Researcher: The target is holo-[acyl-carrier-protein] synthase from Chloroflexota bacterium, possibly a single domain of it, and the binder is a 66-residue minibinder.
Target sequence: MFGDLTCGVDLLLIERFESVLNRHPERFPQRILTDREREYCGDRIAEMAVRFAGKEAVMKCLGTGVRGVKWKEIEILANARGKPVVILHGGARERAHEIGLERIEISLTHETHMVCAFAVGQPKLGTR
Starting binder: MSKEEELLKEFPKKKEEYKKKFKNLPEFVIIGLLLPEFVKKYGGNKEAMKKIQKEVEEEYKKEKSS

In silico complex, binder last:
């Protein structure tokens, strides 16, 4: 049984994300995305949107909501094969250690209208 | 049959299939594993997809309160 797993899920309409982005095209991405995430996403709105949903999902895994963790403390990059990788910094990293999470795995999906993020926080078992 | 009706009939079937295949995973994980497939097929139907999101959240809460 995986009783110590945490999870978070978030669905987001791309048009809703785009509406917010268009009102603050420089400030909004700077507020929520790290420099590496912005470099990876470029001008691809769906990639930005799914990372925003991904950060929401990770915050749910951490059980703190937005007020407990900053957007940039959750970084979602891709490895060489395009698999998303979650990297926690600062307060988010501290929160994960506090609740016993060793890593967070994430699934990012988008299609024409919607993005979806599903995150699972995994505890450290055994030798740690 | 509408896309929503199709989704609501197909989702329980696929969930039962995955539960047999992955016998030791919590149901909220099973539902989460199905999300990519269903988002790709049905993402234009936001209300139906929101129901699946709520189901993940509800199953997670059940697991944590038992």
């Amino acid at each position: 049984m995986f009783g110590d797993l945490t999870c978070g899920v978030d669905l987001l309409l791309i048009e809703r994300f785009e509406s917010v982005l268009n009102r603050h095209p420089e400030r909004f991405p700077q507020r929520i995305l790290t420099d590496r995430e912005r470099e990876y996403c470029g001008d691809r709105i769906a990639e930005m949107a799914v990372r925003f949903a991904g950060k929401e999902a990770v915050m749910k895994c951490l059980g703190t909501g937005v007020r407990g963790v900053k957007w940039k403390e959750i970084e979602i990059l891709a490895n060489a094969r395009g698999k998303p990788v979650v990297i926690l910094h600062g307060g988010a990293r501290e929160r994960a250690h506090e609740i016993g999470l060793e890593r967070i795995e994430i699934s990012l999906t988008h299609e024409t209208h919607m993005v979806c993020a599903f995150a699972v926080g995994q505890p450290k078992l055994g030798t740690r | 049959m509408s896309k929503e009706e199709e989704l609501l009939k197909e989702f329980p079937k696929k969930k039962e299939e995955y539960k047999k295949k992955f016998k030791n995973l919590p149901e909220f994980v099973i539902i989460g594993l199905l999300l990519p497939e269903f988002v790709k097929k049905y993402g234009g139907n936001k209300e139906a997809m929101k129901k699946i999101q709520k189901e993940v959240e509800e199953e997670y809460k059940k697991e944590k309160s038992s």
Structures and binding outcomes alike are computed here, not measured. The starting binder is the first incumbent. Take V56F: does it tend to improve or spoil binding to the target?

Modeller: It is predicted to spoil it, by a plain margin. V56 sits in the binder's helix 3, against the target's V9. The larger F56 keeps V9 and adds the target's C7 and F118, but the neighbours pay: the binder's L35 swaps C116 and F118 for V9, and V39 swaps T109 for M114. The likely reason is that the extra bulk displaces helix 2 side chains. The incumbent stays.

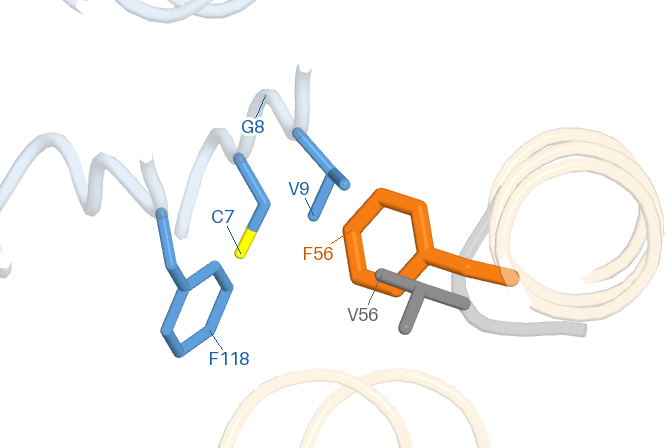
V56F, with the old side chain in gray, the new one in orange and the target's C7, G8, V9 and F118 in blue. Dashes in these pictures mark polar contacts in a single prediction; the text counts only contacts that most of the models share.

Researcher: Next is G44E, in the loop before helix 3. Is binding preserved, improved or reduced?

Modeller: Reduced, and by a lot, according to the prediction. In the incumbent, G44 only grazes the target's E111 and H113. With E44 the model cannot settle on a reliable arrangement, so there are no new contacts to read. One possible factor is charge, since the mutation brings an acidic side chain towards the target's own acidic E111. The incumbent is unchanged.

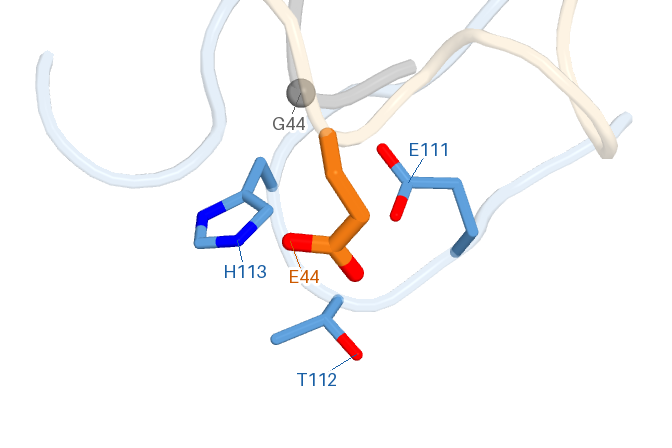
G44E laid onto the earlier design's pose, near the target's E111, T112 and H113.

Researcher: Is complex formation favoured or disfavoured by V29A?

Modeller: Strongly disfavoured, by prediction. V29 is in helix 2 and makes only slight contact with the target's L5 and F118; A29 makes equally slight contact with C7 and F118. Yet the whole binder moves. L35 gains L11 but loses F118, P26 loses F2, P36 loses T109, V39 picks up E111, and K46 now lies against E15. Perhaps the smaller side chain gives too little hydrophobic support to hold the original placement. V29 is kept.

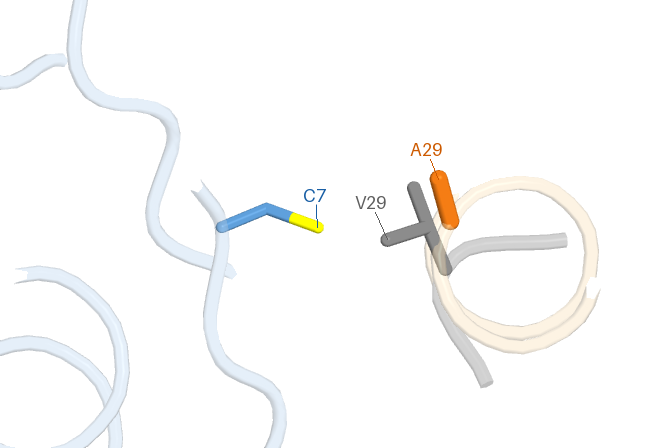
V29A, with the old binder laid onto the new pose, beside the target's C7.

Researcher: Classify the effect of L35F on interface affinity: enhancing, neutral or detrimental?

Modeller: Detrimental, with a large predicted loss. L35, in helix 2, rests against the target's C116 and F118. F35 holds C116 and reaches V9 and L11, but gives up F118, while the adjacent P36 and V39 both lose T109. As with V56F, a bigger ring gains contacts of its own while its neighbours lose theirs, so crowding is a reasonable inference. The incumbent keeps L35.

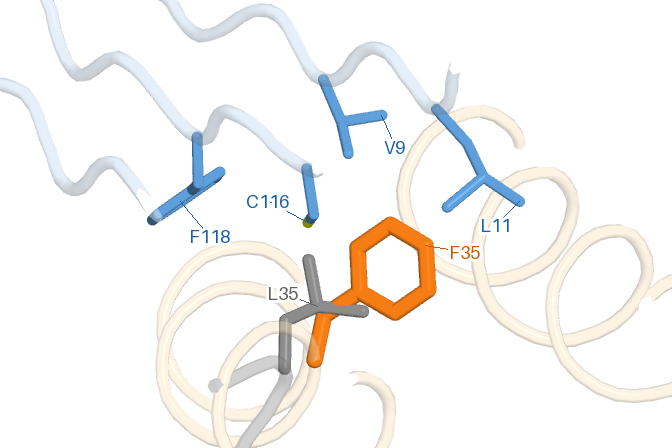
L35F, with the target's V9, L11, C116 and F118.

Researcher: Rank K46V against the incumbent: which binds the target more strongly?

Modeller: The variant is predicted to be the stronger. K46, in helix 3, lies along the target's L13. V46 keeps L13 and adds M114, and M114 also gains V39. L35 trades F118 for L11, and V39 gives up T109. The probable reason is that an uncharged, hydrophobic side chain suits L13 and M114 better than lysine does. K46V becomes the incumbent, and later variants carry it.

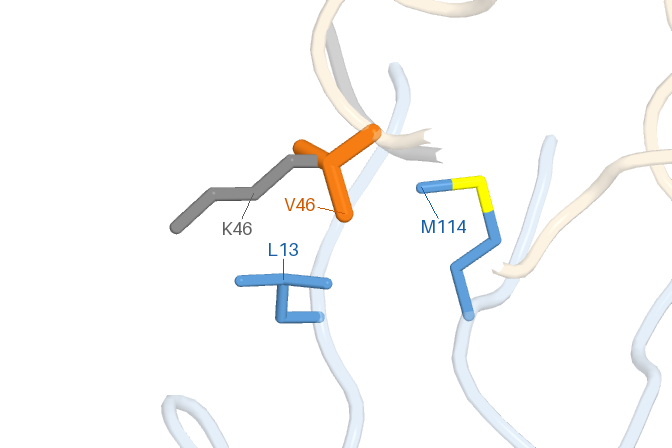
K46V, with the target's L13 and M114.

Researcher: On that background, does G43P make this a better binder?

Modeller: Yes, by prediction it does. G43 is in the loop between helices 2 and 3, grazing the target's E111, H113 and M114. P43 settles firmly against E111, and the backbone of the next residue, G44, now hydrogen-bonds to E111 as well. One contact goes: Q53's side chain no longer hydrogen-bonds to the backbone of V9. Proline is more rigid than glycine, which may help hold this loop in place. The incumbent now has both P43 and V46.

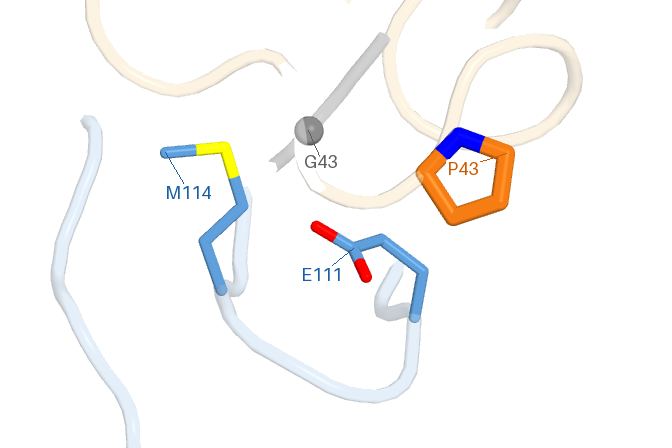
G43P, with the target's E111 and M114.

Researcher: Does P26S tend to improve or spoil binding?

Modeller: It is predicted to spoil it badly. P26 sits in the loop ahead of helix 2, against the target's F2 and L5. With S26 the predicted complex is too uncertain to yield a contact list. Serine is smaller and polar, so it probably offers those two hydrophobic residues much less. The incumbent retains P26.

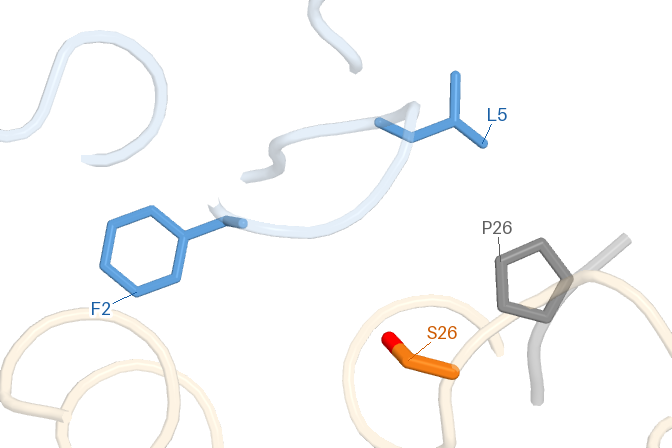
P26S, with the target's F2 and L5.

Researcher: With F28Y, is binding preserved, improved or reduced?

Modeller: Preserved, as far as the prediction can tell. F28, in helix 2, lies against the target's C7. Y28 does the same, and its side chain adds a hydrogen bond to the backbone of L5. Elsewhere M49 reaches L11, and K64's side chain hydrogen-bonds to the backbone of G3. Those extra contacts bring no predicted gain, and the contacts don't say why. F28 stays.

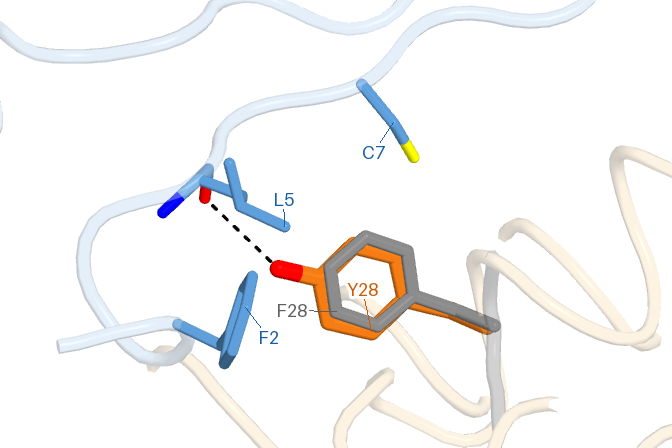
F28Y, with the target's F2, L5 and C7.

Researcher: Is complex formation favoured or disfavoured by P36F?

Modeller: Disfavoured, and heavily, in the model. P36, in helix 2, touches the target's T109 and C116. F36 keeps T109 and spreads over S107 and L108, but leaves C116. V39 also loses M114, and E57 loses V9. The large ring seems to ask for more room than proline's site offers. The incumbent holds on to P36.

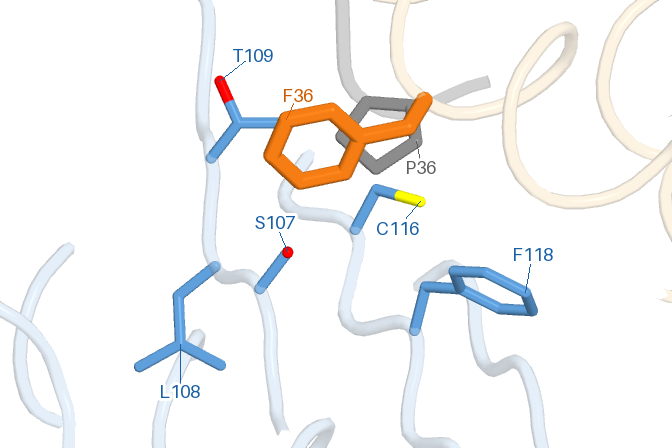
P36F, with the target's S107, L108, T109, C116 and F118.

Researcher: How would you classify K50E: enhancing, neutral or detrimental?

Modeller: Neutral, by prediction. K50 is in helix 3 and only skims the target's L11, and E50 does the same. The one other change is a hydrogen bond from K64's side chain to the backbone of G3. Reversing the charge probably matters little because this side chain has so little to do with the target. K50 remains.

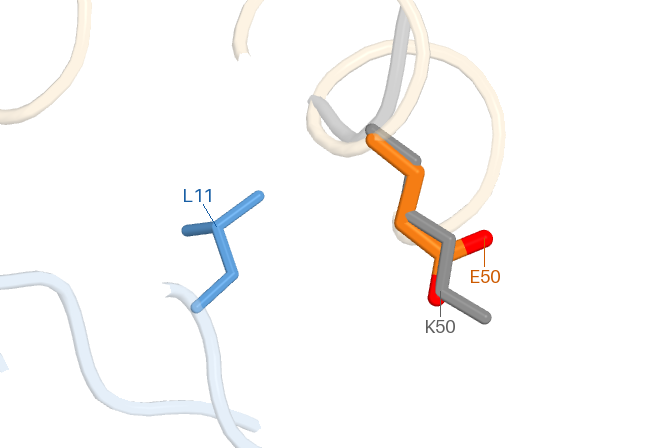
K50E, with the target's L11.

Researcher: Rank V39I against the incumbent: which is the stronger binder?

Modeller: The incumbent, by a plain predicted margin. V39, in helix 2, touches the target's T109, M114 and C116. I39 keeps the first two and loses C116. Around it, L33 loses F118, L35 loses L11 and P36 loses C116, while K64 gains a hydrogen bond to the backbone of G3. Even a slightly larger hydrophobic side chain appears to disturb the fit here. V39 is retained.

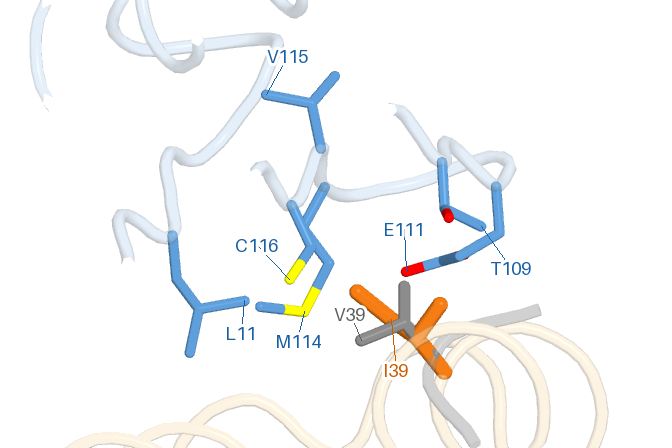
V39I, with the target's L11, T109, E111, M114, V115 and C116.

Researcher: Does G32A make this a better binder?

Modeller: No, a much worse one, the model predicts. G32 is in helix 2, just brushing the target's F118. A32 presses against F118, and L25 gains F2, but P26 loses L5 and E57 loses V9. The inference is that there is little spare room beside F118, even for one small methyl group. The incumbent keeps its glycine.

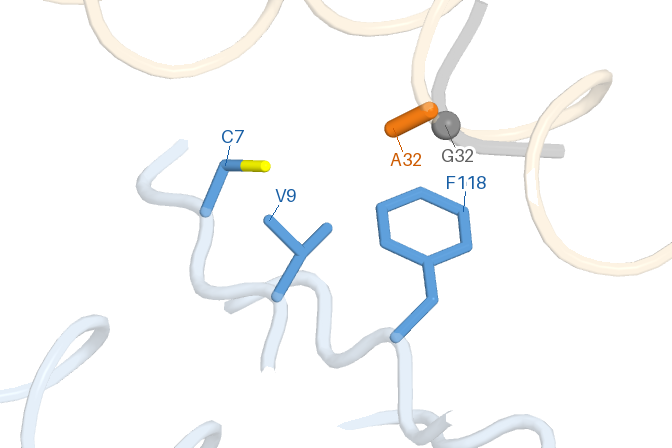
G32A, with the target's C7, V9 and F118.

Researcher: Let me return to G44E, now with P43 and V46 in place. Does it tend to improve or spoil binding?

Modeller: It is again predicted to spoil it, plainly this time. The incumbent's G44 offers a backbone hydrogen bond to the target's E111. E44 loses that and instead hydrogen-bonds to H113 and lies against it. V39 and K40 gain E111 and M49 gains L11, while L35 loses L11. Placing a negative charge near E111 remains a plausible cost on both backgrounds. G44 stays.

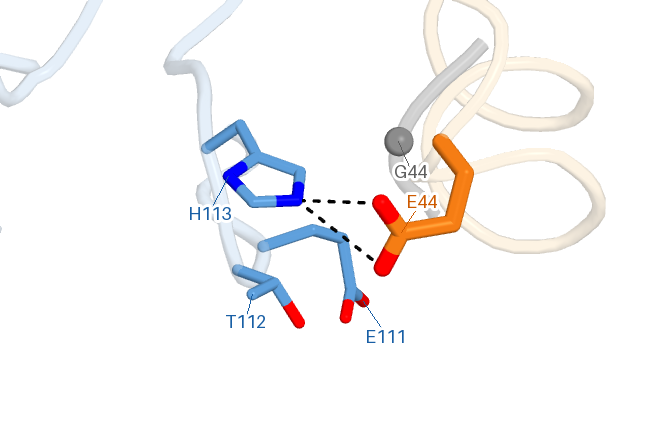
G44E on the newer background, with the target's E111, T112 and H113.

Researcher: With Y60D, is binding preserved, improved or reduced?

Modeller: Sharply reduced, by prediction. Y60, in helix 3, lies against the target's T6 and C7. D60 holds on to neither, and L25's new contact with F2 doesn't make up for it. A short, charged side chain can't replace the broad aromatic surface, which is the likely reason. Y60 is kept.

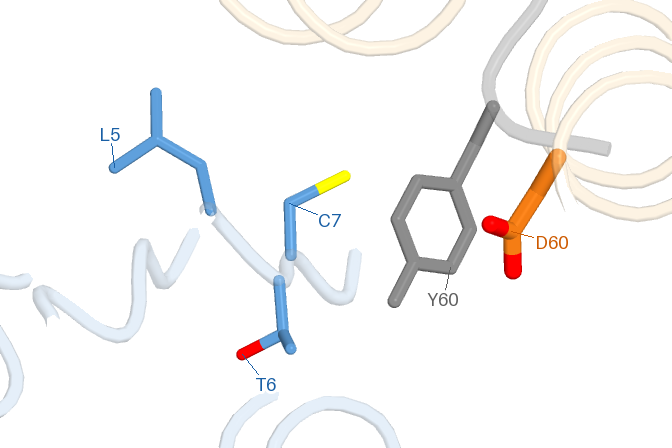
Y60D, with the target's L5, T6 and C7.

Researcher: Is complex formation favoured or disfavoured by V39M?

Modeller: Disfavoured, by a plain predicted margin. M39 keeps all of V39's contacts, T109, M114 and C116, and adds H110, E111 and V115. Against that, L33 loses F118 and P36 loses C116. V39I cost those same two contacts, so size at this position again looks like the problem. V39 stays in the incumbent.

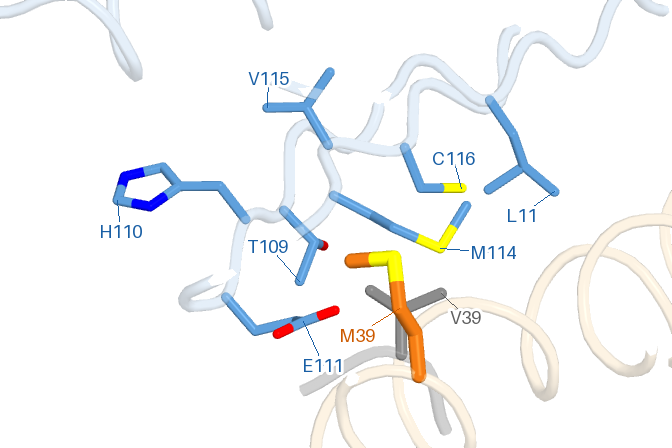
V39M, with the target's L11, T109, H110, E111, M114, V115 and C116.

Researcher: Classify F28Q: enhancing, neutral or detrimental?

Modeller: Detrimental, with a large predicted drop. Q28 still touches the target's C7, as F28 does. L25 gains F2 and M49 gains L11, but P26 loses L5, V39 loses M114 and C116, and E57 comes close to D10, which has the same charge. Since Y28 was tolerated and Q28 is not, an aromatic ring seems to be what matters here. F28 remains.

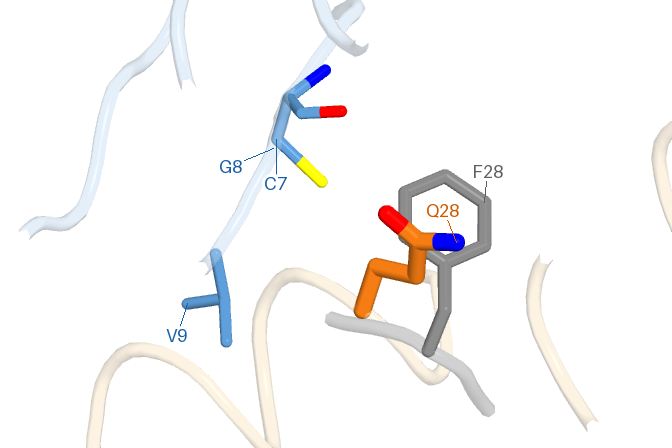
F28Q, with the old binder laid onto the new pose, near the target's C7, G8 and V9.

Researcher: Rank Y60W against the incumbent: which binds more strongly?

Modeller: The incumbent, plainly, in the predictions. W60 touches the same T6 and C7 as Y60, and no other contact changes. The contacts therefore don't explain the loss. Y60 stays.

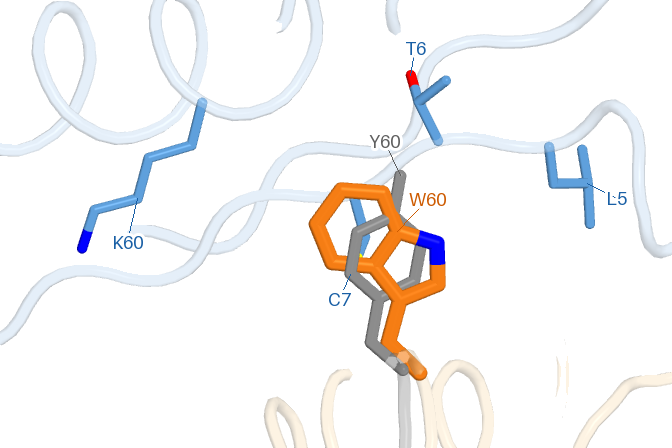
Y60W, with the target's L5, T6, C7 and K60.

Researcher: And E57F, does it make this a better binder?

Modeller: No, a much worse one, by prediction. E57, in helix 3, lies against the target's V9, and F57 has no lasting contact with the target at all. F28 gains L5, which doesn't compensate. In the starting pose E57 also paired with the target's oppositely charged K60, but the incumbent shows no such bridge, so its loss isn't a safe explanation. E57 is kept.

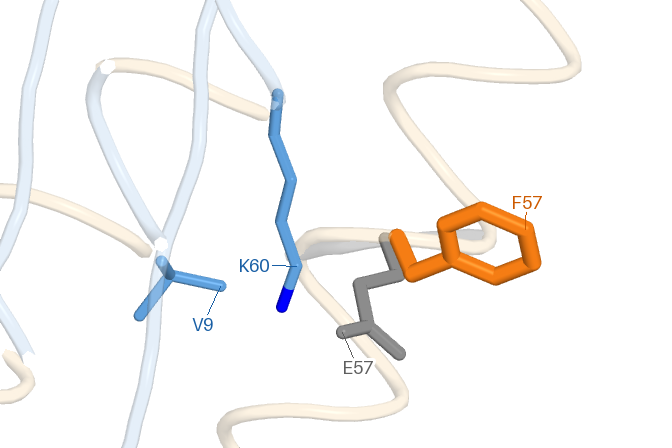
E57F, with the target's V9 and K60.

Researcher: Which design is the overall best, then?

Modeller: The incumbent carrying K46V and G43P, predicted to be far better than the starting binder.
Final binder: MSKEEELLKEFPKKKEEYKKKFKNLPEFVIIGLLLPEFVKKYPGNVEAMKKIQKEVEEEYKKEKSS

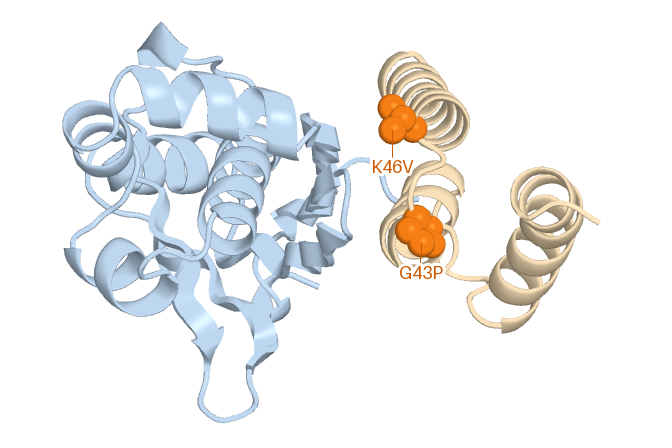
The whole final complex, with the target in pale blue, the binder in pale orange and the side chains that differ from the start as orange spheres.

Researcher: What does this target want from a binder?

Modeller: The predictions favor a hydrophobic helix 2 that fits closely. L35 and V39 cover the target's L11, T109, M114 and C116, and P36 sits against T109 and C116. Every larger replacement tried at these three positions lost ground, even where it gained contacts. G32 should stay glycine beside F118, and V29 should keep its size although it hardly meets the target.

At the other end, F2 and L5 favor P26 over serine. C7 favors an aromatic at binder position 28, where tyrosine does as well as phenylalanine and glutamine fails. Position 60 favors tyrosine itself, for reasons the contacts leave open.

In helix 3, valine at 46 suits L13 and M114 better than lysine, V56 is preferred to phenylalanine against V9, and E57 should not become phenylalanine. Position 50 seems free to vary in charge. In the loop, proline at 43 followed by glycine at 44 suits E111, and glutamate at 44 is best avoided.

The broad caution is that a larger side chain can add contacts of its own and still weaken the predicted interface, so the neighbours' contacts deserve as much attention as the new ones.